# How a minibinder meets a poly(A) polymerase head domain

The starting design was a 66-residue minibinder that sat against the edge of a β-sheet and the neighbouring helices of its target, a poly(A) polymerase head domain-containing protein from Bacillota. All structures and outcomes described here were computed predictions, plausible but unverified by measurement.

Target sequence: MELSVFTDLATLFHKNGFRLYLIGGTSRDYLLNLPIDDFDMVTDATPANMETFLHDADYRFAHYGNVKLRFNNHKIDITTLRQESGYKDYRHPQSIQFVSAIEQDYARRDFTINALYIDSDMKIYDFADGLAHLKEKRIVMIGEPYLRIQEDPLRILRALRFHMRLGFDIDEPLKQAIIHNIDMLAYITPAKVNAEINKMLHIDEEQTKHLLNSFGIQEAY

Starting design: MSRRRDYEEPTAAEFVEALGLRSLDELLEFLPDVHDNPPTDEPNTYDLGAIADALIAAGRYKPRRR

Here is the predicted structure of the unmutated complex.
């Protein structure tokens, strides 16, 4: 829809020697011609770099590379490009390393359709066949689905939510990985599980209950 | 400034109309067909900006100005 927030911020970042990209649901929804209310962006600027020229932002999550701001009633998330490693406890990576190239960032992302990078010259960079999966209306995990779910079992609920939000089919390898690892949701705090389920309920309450039941997901919501 | 364009980015629907396509699905097919004819080792890239510039120059799209 209107990307002036992004292009104005990209100009500011470029003036300071950095790159800015649309990512995640923002880039996906632009390509699907869906409304864009909130902006997800990534940059090679560290939070320390951003503090020198982006003064009105919220740096409370800077340790993870995340900086938040509001501009013209839009919520904006800017994340420093990063790699993650050490997923051993079903919750958080044990280490995060800031990186300078989008080629090093995409593998940490969940689904191919959410890993399309768009720069301020309107170039789309696609490392994981995300555009093909958008055309095919498929939800495909980046990397090996069994391992990615074991890293973060909340990805089960995220897959179901995007299935509901977009009307896309969950590809068969991911569906099998969800079925075989469904019990791992027990390792996620109830608050995180309920937050995802509440997002699904806001889309369609009846469909949410049907879908959770079909996968045997038991929760207090 | 880093961006070279003084117009708002076209929406996906505006690209569909200006290119004479029937649907968004056809746009998503069009993008790979235009750009993925390499002998390149680069990741798949699709230059919507170049397409918008060409459509404007051909008189097939009237951009919204900032």
């Amino acid at each position: 829809m209107e990307l002036s927030v992004f292009t104005d911020l990209a100009t500011l970042f470029h003036k300071n020697g950095f790159r800015l990209y649309l990512i995640g649901g923002t880039s996906r929804d632009y390509l699907l011609n869906l409304p864009i209310d909130d902006f997800d962006m990534v940059t090679d600027a560290t939070p320390a770099n951003m503090e020198t020229f982006l003064h009105d932002a919220d740096y409370r999550f800077a340790h993870y590379g995340n900086v938040k701001l509001r501009f013209n009633n839009h919520k904006i998330d800017i994340t420093t490009l990063r790699q993650e490693s050490g997923y051993k406890d079903y919750r958080h990576p044990q280490s995060i390393q800031f990186v300078s190239a989008i080629e090093q960032d995409y593998a940490r992302r969940d689904f191919t359709i959410n890993a399309l990078y768009i720069d301020s010259d309107m170039k789309i960079y696609d490392f994981a066949d995300g555009l093909a999966h958008l055309k095919e209306k498929r939800i495909v995990m980046i990397g090996e689905p069994y391992l990615r779910i074991q890293e973060d079992p909340l990805r089960i609920l995220r897959a179901l939510r995007f299935h509901m939000r977009l009307g896309f089919d969950i590809d068969e390898p991911l569906k099998q990985a969800i079925i075989h690892n469904i019990d791992m949701l027990a390792y996620i705090t109830p608050a995180k599980v309920n937050a995802e389920i509440n997002k699904m309920l806001h889309i369609d309450e009846e469909q949410t209950k049907h879908l959770l039941n079909s996968f045997g997901i038991q929760e207090a919501y | 400034m880093s961006r070279r364009r003084d117009y708002e980015e076209p929406t996906a629907a505006e690209f569909v109309e200006a290119l004479g396509l029937r649907s968004l699905d056809e746009l998503l097919e069009f993008l790979p067909d235009v750009h993925d004819n390499p002998p390149t080792d680069e990741p798949n890239t699709y230059d919507l900006g170049a397409i918008a510039d060409a459509l404007i120059a051909a008189g097939r799209y009237k951009p919204r100005r900032r």

Along a short binder strand and its flanks, Asn44, Tyr46 and Leu48 made backbone hydrogen bonds with target Asp126, Ile124 and Met122. The binder's second helix lay across target Leu32, Leu131, Leu134 and Lys135, while its N-terminal loop ran past target His14, Asp121, Met122 and Tyr30. Each design was built on the current lead, the best so far, and compared with it.

## The strand, the loop and the helices

The first design changed binder proline 43 to valine and tyrosine 46 to serine, and its complex was predicted to form far less readily. Pro43 had rested on target Phe127, and Tyr46 on target Ile124 and Leu131. The variant could not be placed reliably on the target. Serine may have offered too little nonpolar surface, or losing proline may have loosened the approach to the strand. The starting design remained the lead.

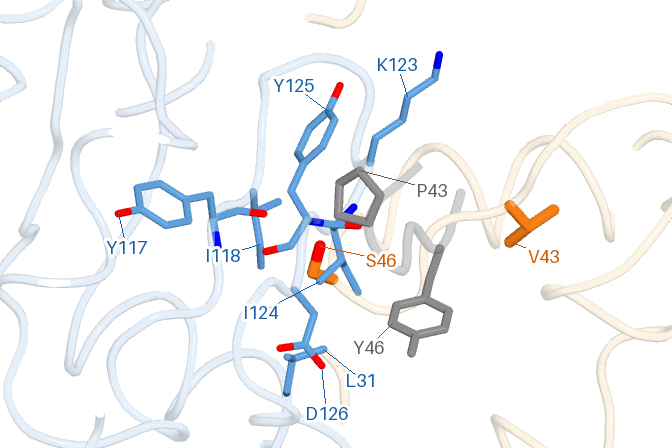
Binder tyrosine 46 to serine and proline 43 to valine, laid onto the earlier pose, with old side chains in gray, new ones in orange, and target residues including Ile124 and Tyr125 in blue. Here and below, any dashes link polar atoms that lie close in one sampled model; the text follows the consensus of the predictions, so the two can differ.

The design with glutamate 9 to methionine and tyrosine 46 to valine was expected to bind far more strongly than the current lead. Glu9 had touched target Leu3 and Met122, and Met9 also reached Phe6, Thr7 and Tyr30. A flexible, uncharged side chain probably suited this largely hydrophobic patch better than a carboxylate. Val46, of a type that favors strands, kept the backbone bond and packing with target Ile124 but gave up Leu131. Binder Asp33 and Arg66 also gained salt bridges to target Lys135 and Asp8. Neither swap could be credited alone, and both were carried forward.

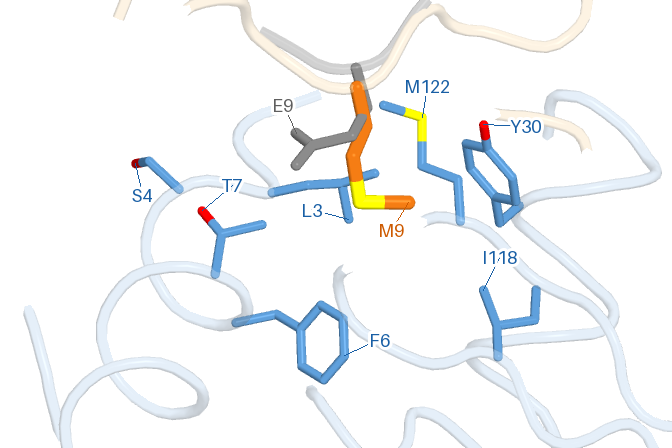
Binder glutamate 9 to methionine, among target Leu3, Phe6, Thr7, Tyr30 and Met122.

With phenylalanine 15 to leucine and leucine 28 to valine, predicted binding came out far weaker than for the current lead. Phe15 had only grazed target Tyr30, while Leu28 had leaned on target Lys135. No dependable arrangement emerged for the variant. Both swaps shrank hydrophobic side chains and valine is a poorer helix former, so the binder's own fold may have suffered.

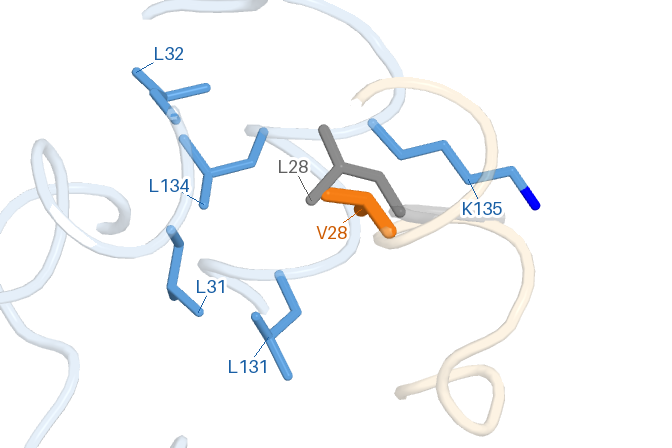
Binder leucine 28 to valine, near target Leu131, Leu134 and Lys135.

When methionine 9 went to glycine and glutamate 29 to tryptophan, the complex was predicted to form far less readily. Glycine removed the side chain that had filled the patch around target Phe6 and Tyr30. Tryptophan replaced an acid beside positively charged target Lys135 with a bulky ring. Either could have done the harm, and the variant found no convincing position from which to judge.

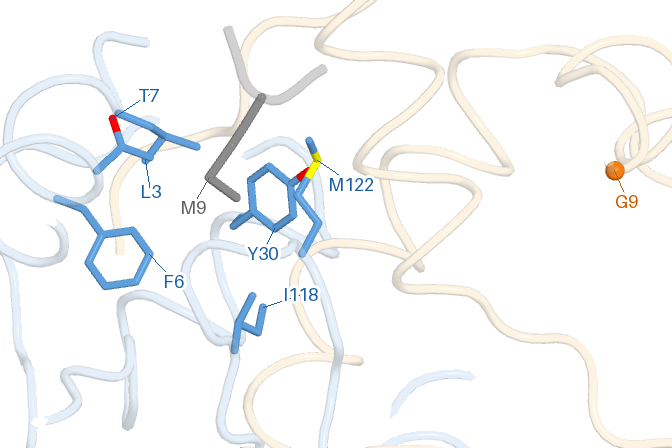
Binder methionine 9 to glycine, laid onto the earlier pose beside target Leu3, Phe6, Tyr30 and Met122.

The design with arginine 5 to leucine and asparagine 44 to tyrosine was expected to bind more weakly than the current lead. Leu5 traded arginine's hydrogen bond to the backbone of target Asp121 for contact with Met122. Tyr44 kept the backbone bond to target Asp126. Elsewhere, binder Phe15 reached target Met122, but binder Tyr7 and Asp47 lost their contacts with Met122 and Lys123. The missing hydrogen bond was one plausible cost, though the swaps were not separated.

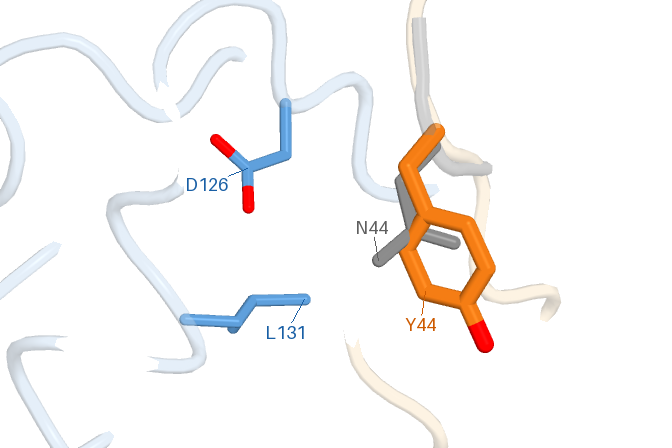
Binder asparagine 44 to tyrosine, with target Asp126 and Leu131.

## Around the second helix

With leucine 24 to valine alone, computed binding came out stronger than for the current lead. Both side chains lay against target Leu32, so the contacts did not explain the gain. The shorter one may simply have fitted more comfortably. Val24 joined Met9 and Val46 in the lead.

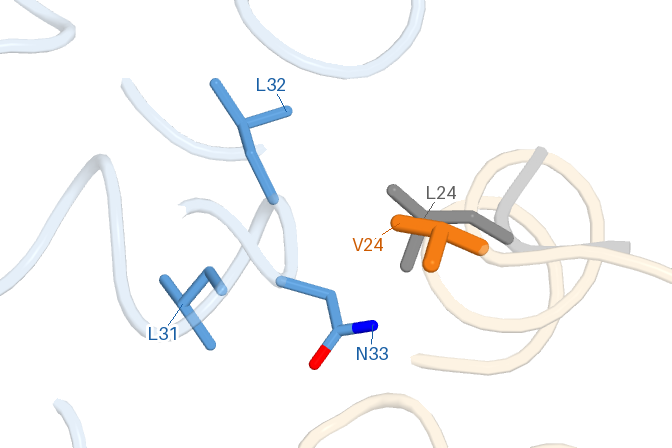
Binder leucine 24 to valine, beside target Leu31, Leu32 and Asn33.

After swaps of aspartate 25 to lysine and aspartate 47 to tryptophan, the complex was predicted to form far less readily. Asp25 had made a salt bridge with target Lys137, and Asp47 had lain against target Lys123. The variant's placement was too uncertain to read new contacts. Removing acids that faced lysines, and making one of them positive, probably spoiled the charge match, although tryptophan's bulk could also have mattered.

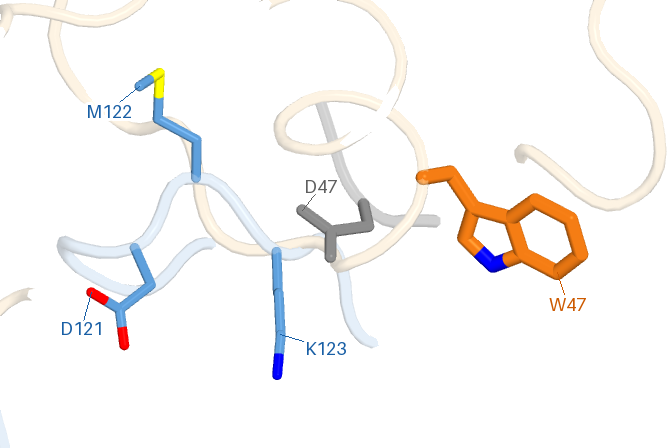
Binder aspartate 47 to tryptophan, laid onto the earlier pose near target Asp121, Met122 and Lys123.

The design with proline 32 to valine and aspartate 36 to histidine was expected to bind more strongly than the current lead. Pro32 had only skimmed target Leu131, whereas Val32 settled against Leu131, Ala132 and Lys135. Asp36 had sat at the edge of target Asp129, acid beside acid, and His36 made a hydrogen bond to it. Removing proline may also have steadied the helix. Binder Ala13 and His35 gained hydrogen bonds to target Asn33 and Asp126, while a few contacts lapsed, including the bridge from binder Asp33 to target Lys135. Both swaps were carried forward, their separate shares unknown.

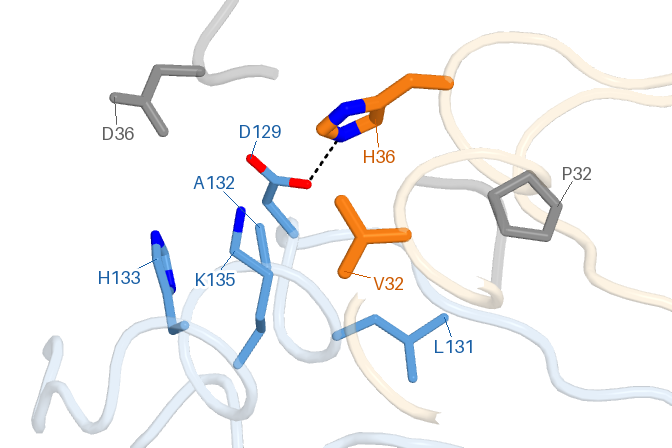
Binder proline 32 to valine and aspartate 36 to histidine, facing target Asp129, Leu131, Ala132 and Lys135.

With histidine 36 to tyrosine and arginine 66 to histidine, modelled binding came out about equal to that of the current lead. Tyr36 still hydrogen-bonded to target Asp129, suggesting that either donor could serve. His66 lost arginine's hydrogen bond to target Thr7, but binder Arg3 picked up Thr7 and Asp8, perhaps in compensation. The lead kept His36 and Arg66.

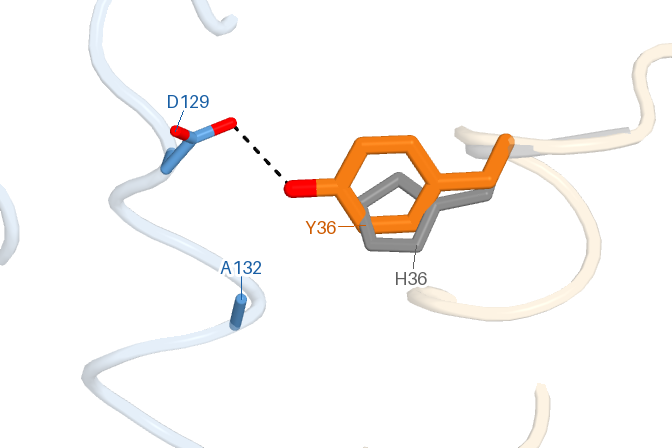
Binder histidine 36 to tyrosine, near target Asp129 and Ala132.

## The N-terminal loop and other contact points

When methionine 1 went to serine and serine 2 to alanine, the complex was predicted to form about as readily as the lead's. Both original residues had touched target His14. Ser1 had no lasting partner, and Ala2 merely brushed target Asp121, so the His14 contact appeared dispensable. Neither swap was kept.

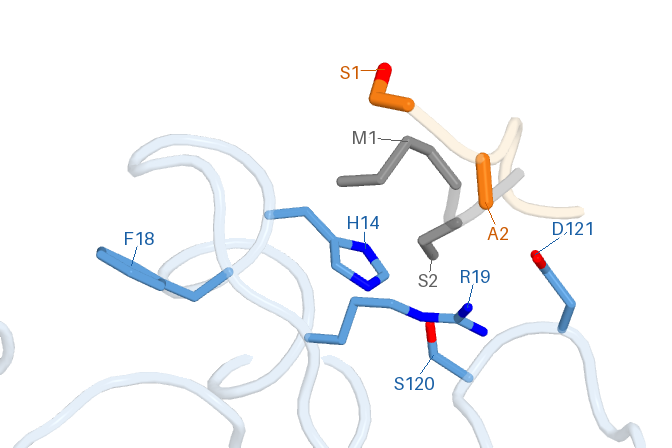
Binder methionine 1 to serine and serine 2 to alanine, with target His14, Ser120 and Asp121.

The arginine 3 to tyrosine design was expected to bind on par with the current lead. Arg3 had hardly reached target Asp121, while Tyr3 lay against Thr7, Ser120 and Met122. Its neighbours added contacts too, including a salt bridge from binder Arg4 to target Asp121. The extra contacts brought no clear gain, possibly because ordering a flexible end has its own cost, and the lead stood.

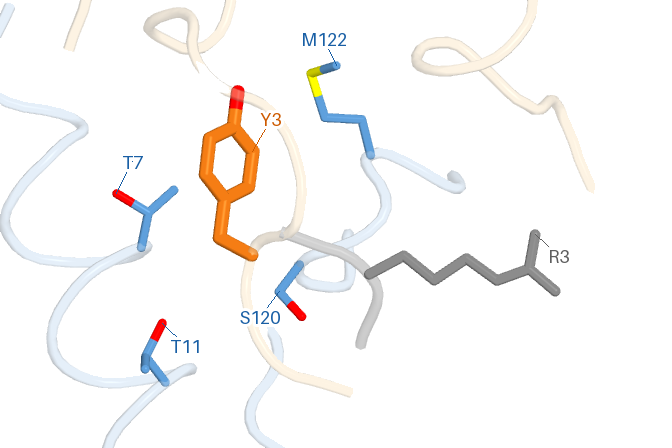
Binder arginine 3 to tyrosine, with the old binder laid onto the new pose, near target Thr7, Ser120 and Met122.

With arginine 4 to methionine, predicted binding came out level with the current lead. Arg4 had made a salt bridge with target Asp8 and a hydrogen bond with Thr11. Met4 touched target Ser120 instead, and binder Ala13 lost its bond to target Asn33. Polar contacts exposed to water often contribute little, which may explain the tolerance. Arg4 stayed.

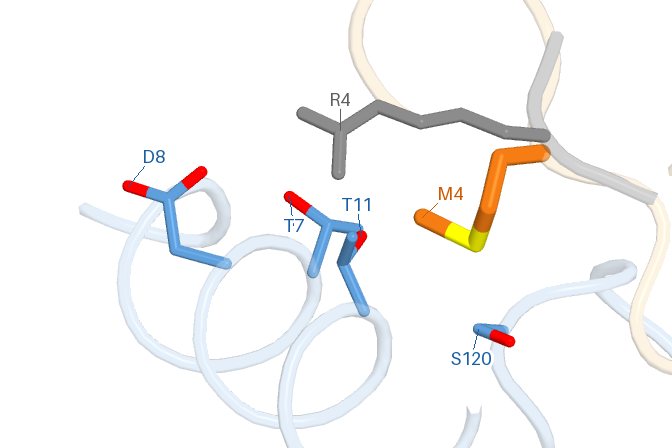
Binder arginine 4 to methionine, with target Asp8, Thr11 and Ser120.

After a swap of arginine 3 to lysine, the complex was predicted to form about as readily as before. Lysine preserved both the positive charge and the glancing contact with target Asp121. The lead was unchanged.

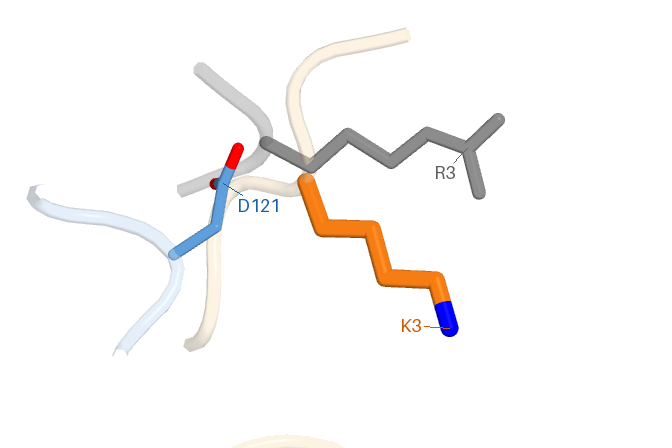
Binder arginine 3 to lysine, beside target Asp121.

The design combining arginine 3 to lysine with binder leucine 31 to lysine was expected to bind far more weakly than the current lead. Lys3 made a backbone hydrogen bond to target Asp121 and had been neutral alone, which pointed to position 31. Binder Leu31 had lightly touched target Leu31, Ile124 and Leu131, whereas Lys31 held no stable contact. Binder Val32 also lost target Ala132 and Lys135, and binder Ala13 lost Asn33, although Pro43 gained target Tyr125 and Phe127. A charge in these hydrophobic surroundings probably disturbed the seating of the helix, however slight the leucine's direct contacts had looked.

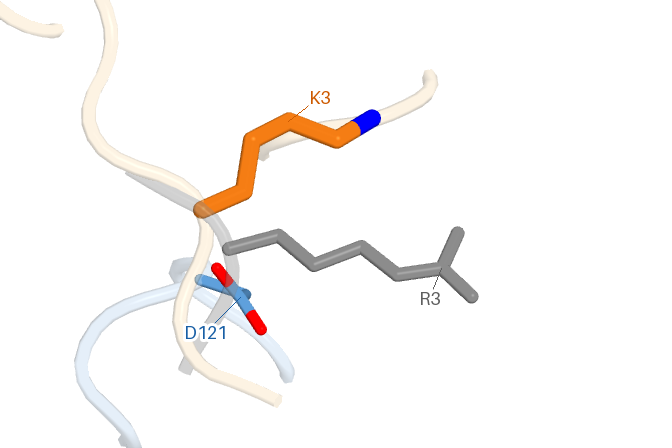
Binder arginine 3 to lysine in the paired design, with target Asp121.

With glutamate 8 to leucine, computed binding came out about the same as for the current lead. Glu8 had made only faint contact with target Ser4, and Leu8 found no steady partner. Unlike its neighbour Met9, it did not engage the hydrophobic patch, and it was not kept.

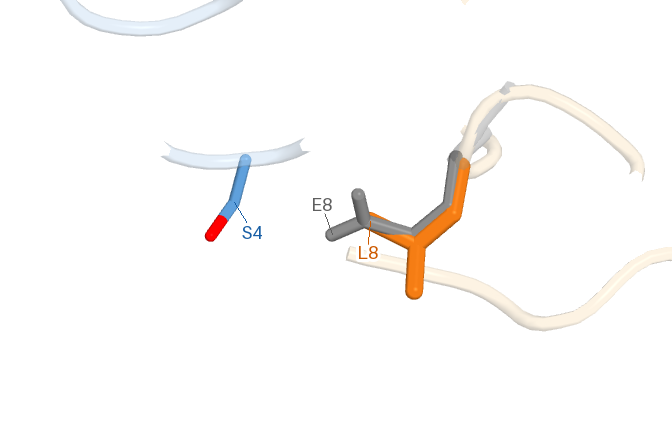
Binder glutamate 8 to leucine, near target Ser4.

When glutamate 8 went to arginine and arginine 66 to lysine, the complex was predicted to form about as readily as the lead's. Arg8 came just within reach of target Glu2 without forming a salt bridge, and Lys66 lost the hydrogen bond to target Thr7. Both positions again seemed peripheral, and neither swap was retained.

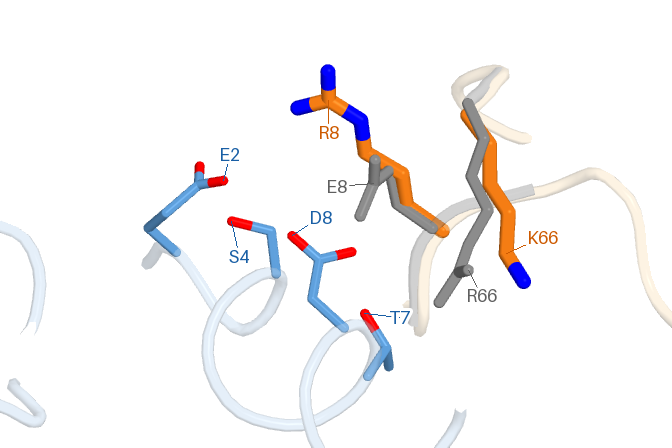
Binder arginine 66 to lysine and glutamate 8 to arginine, with target Glu2, Ser4, Thr7 and Asp8.

## The whole interface

The best design overall carried glutamate 9 to methionine, leucine 24 to valine, proline 32 to valine, aspartate 36 to histidine and tyrosine 46 to valine. Its interface was modelled with confidence, and its predicted binding was far stronger than that of the start.

Final design: MSRRRDYEMPTAAEFVEALGLRSVDELLEFLVDVHHNPPTDEPNTVDLGAIADALIAAGRYKPRRR

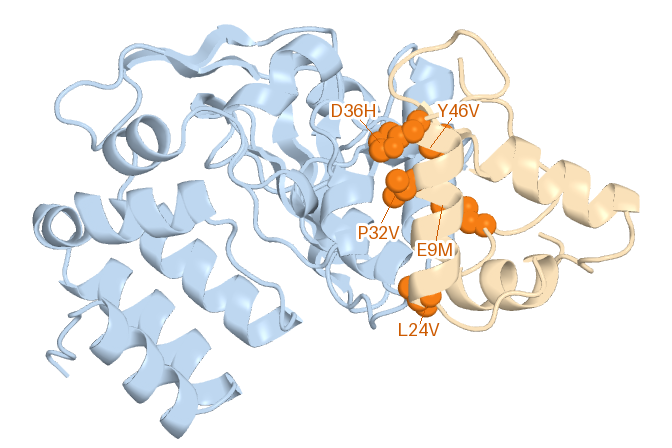
The final complex, with the target in pale blue, the binder in pale orange and side chains that differ from the start as orange spheres.

The predictions favored a binder whose residues 44 to 49 paired by backbone with target Met122, Ile124 and Asp126, supported by hydrophobic side chains: methionine at 9 for the patch around target Phe6 and Tyr30, and valine at 24, 32 and 46 against target Leu32, Leu131 and Ile124. They also favored a hydrogen-bond donor at 36 facing target Asp129, and keeping the acids at 25, 29 and 47 opposite target lysines. Of these side-chain preferences, only that at 24 rested on a single swap.

The clearest thing to avoid was a positive charge at binder position 31. Paired swaps also cautioned against glycine at 9, serine at 46, smaller residues at 15 and 28, and replacing Arg5, Pro43 or Asn44. Binder positions 1 to 4, 8 and 66 tolerated varied side chains, and new contacts there did little for predicted binding.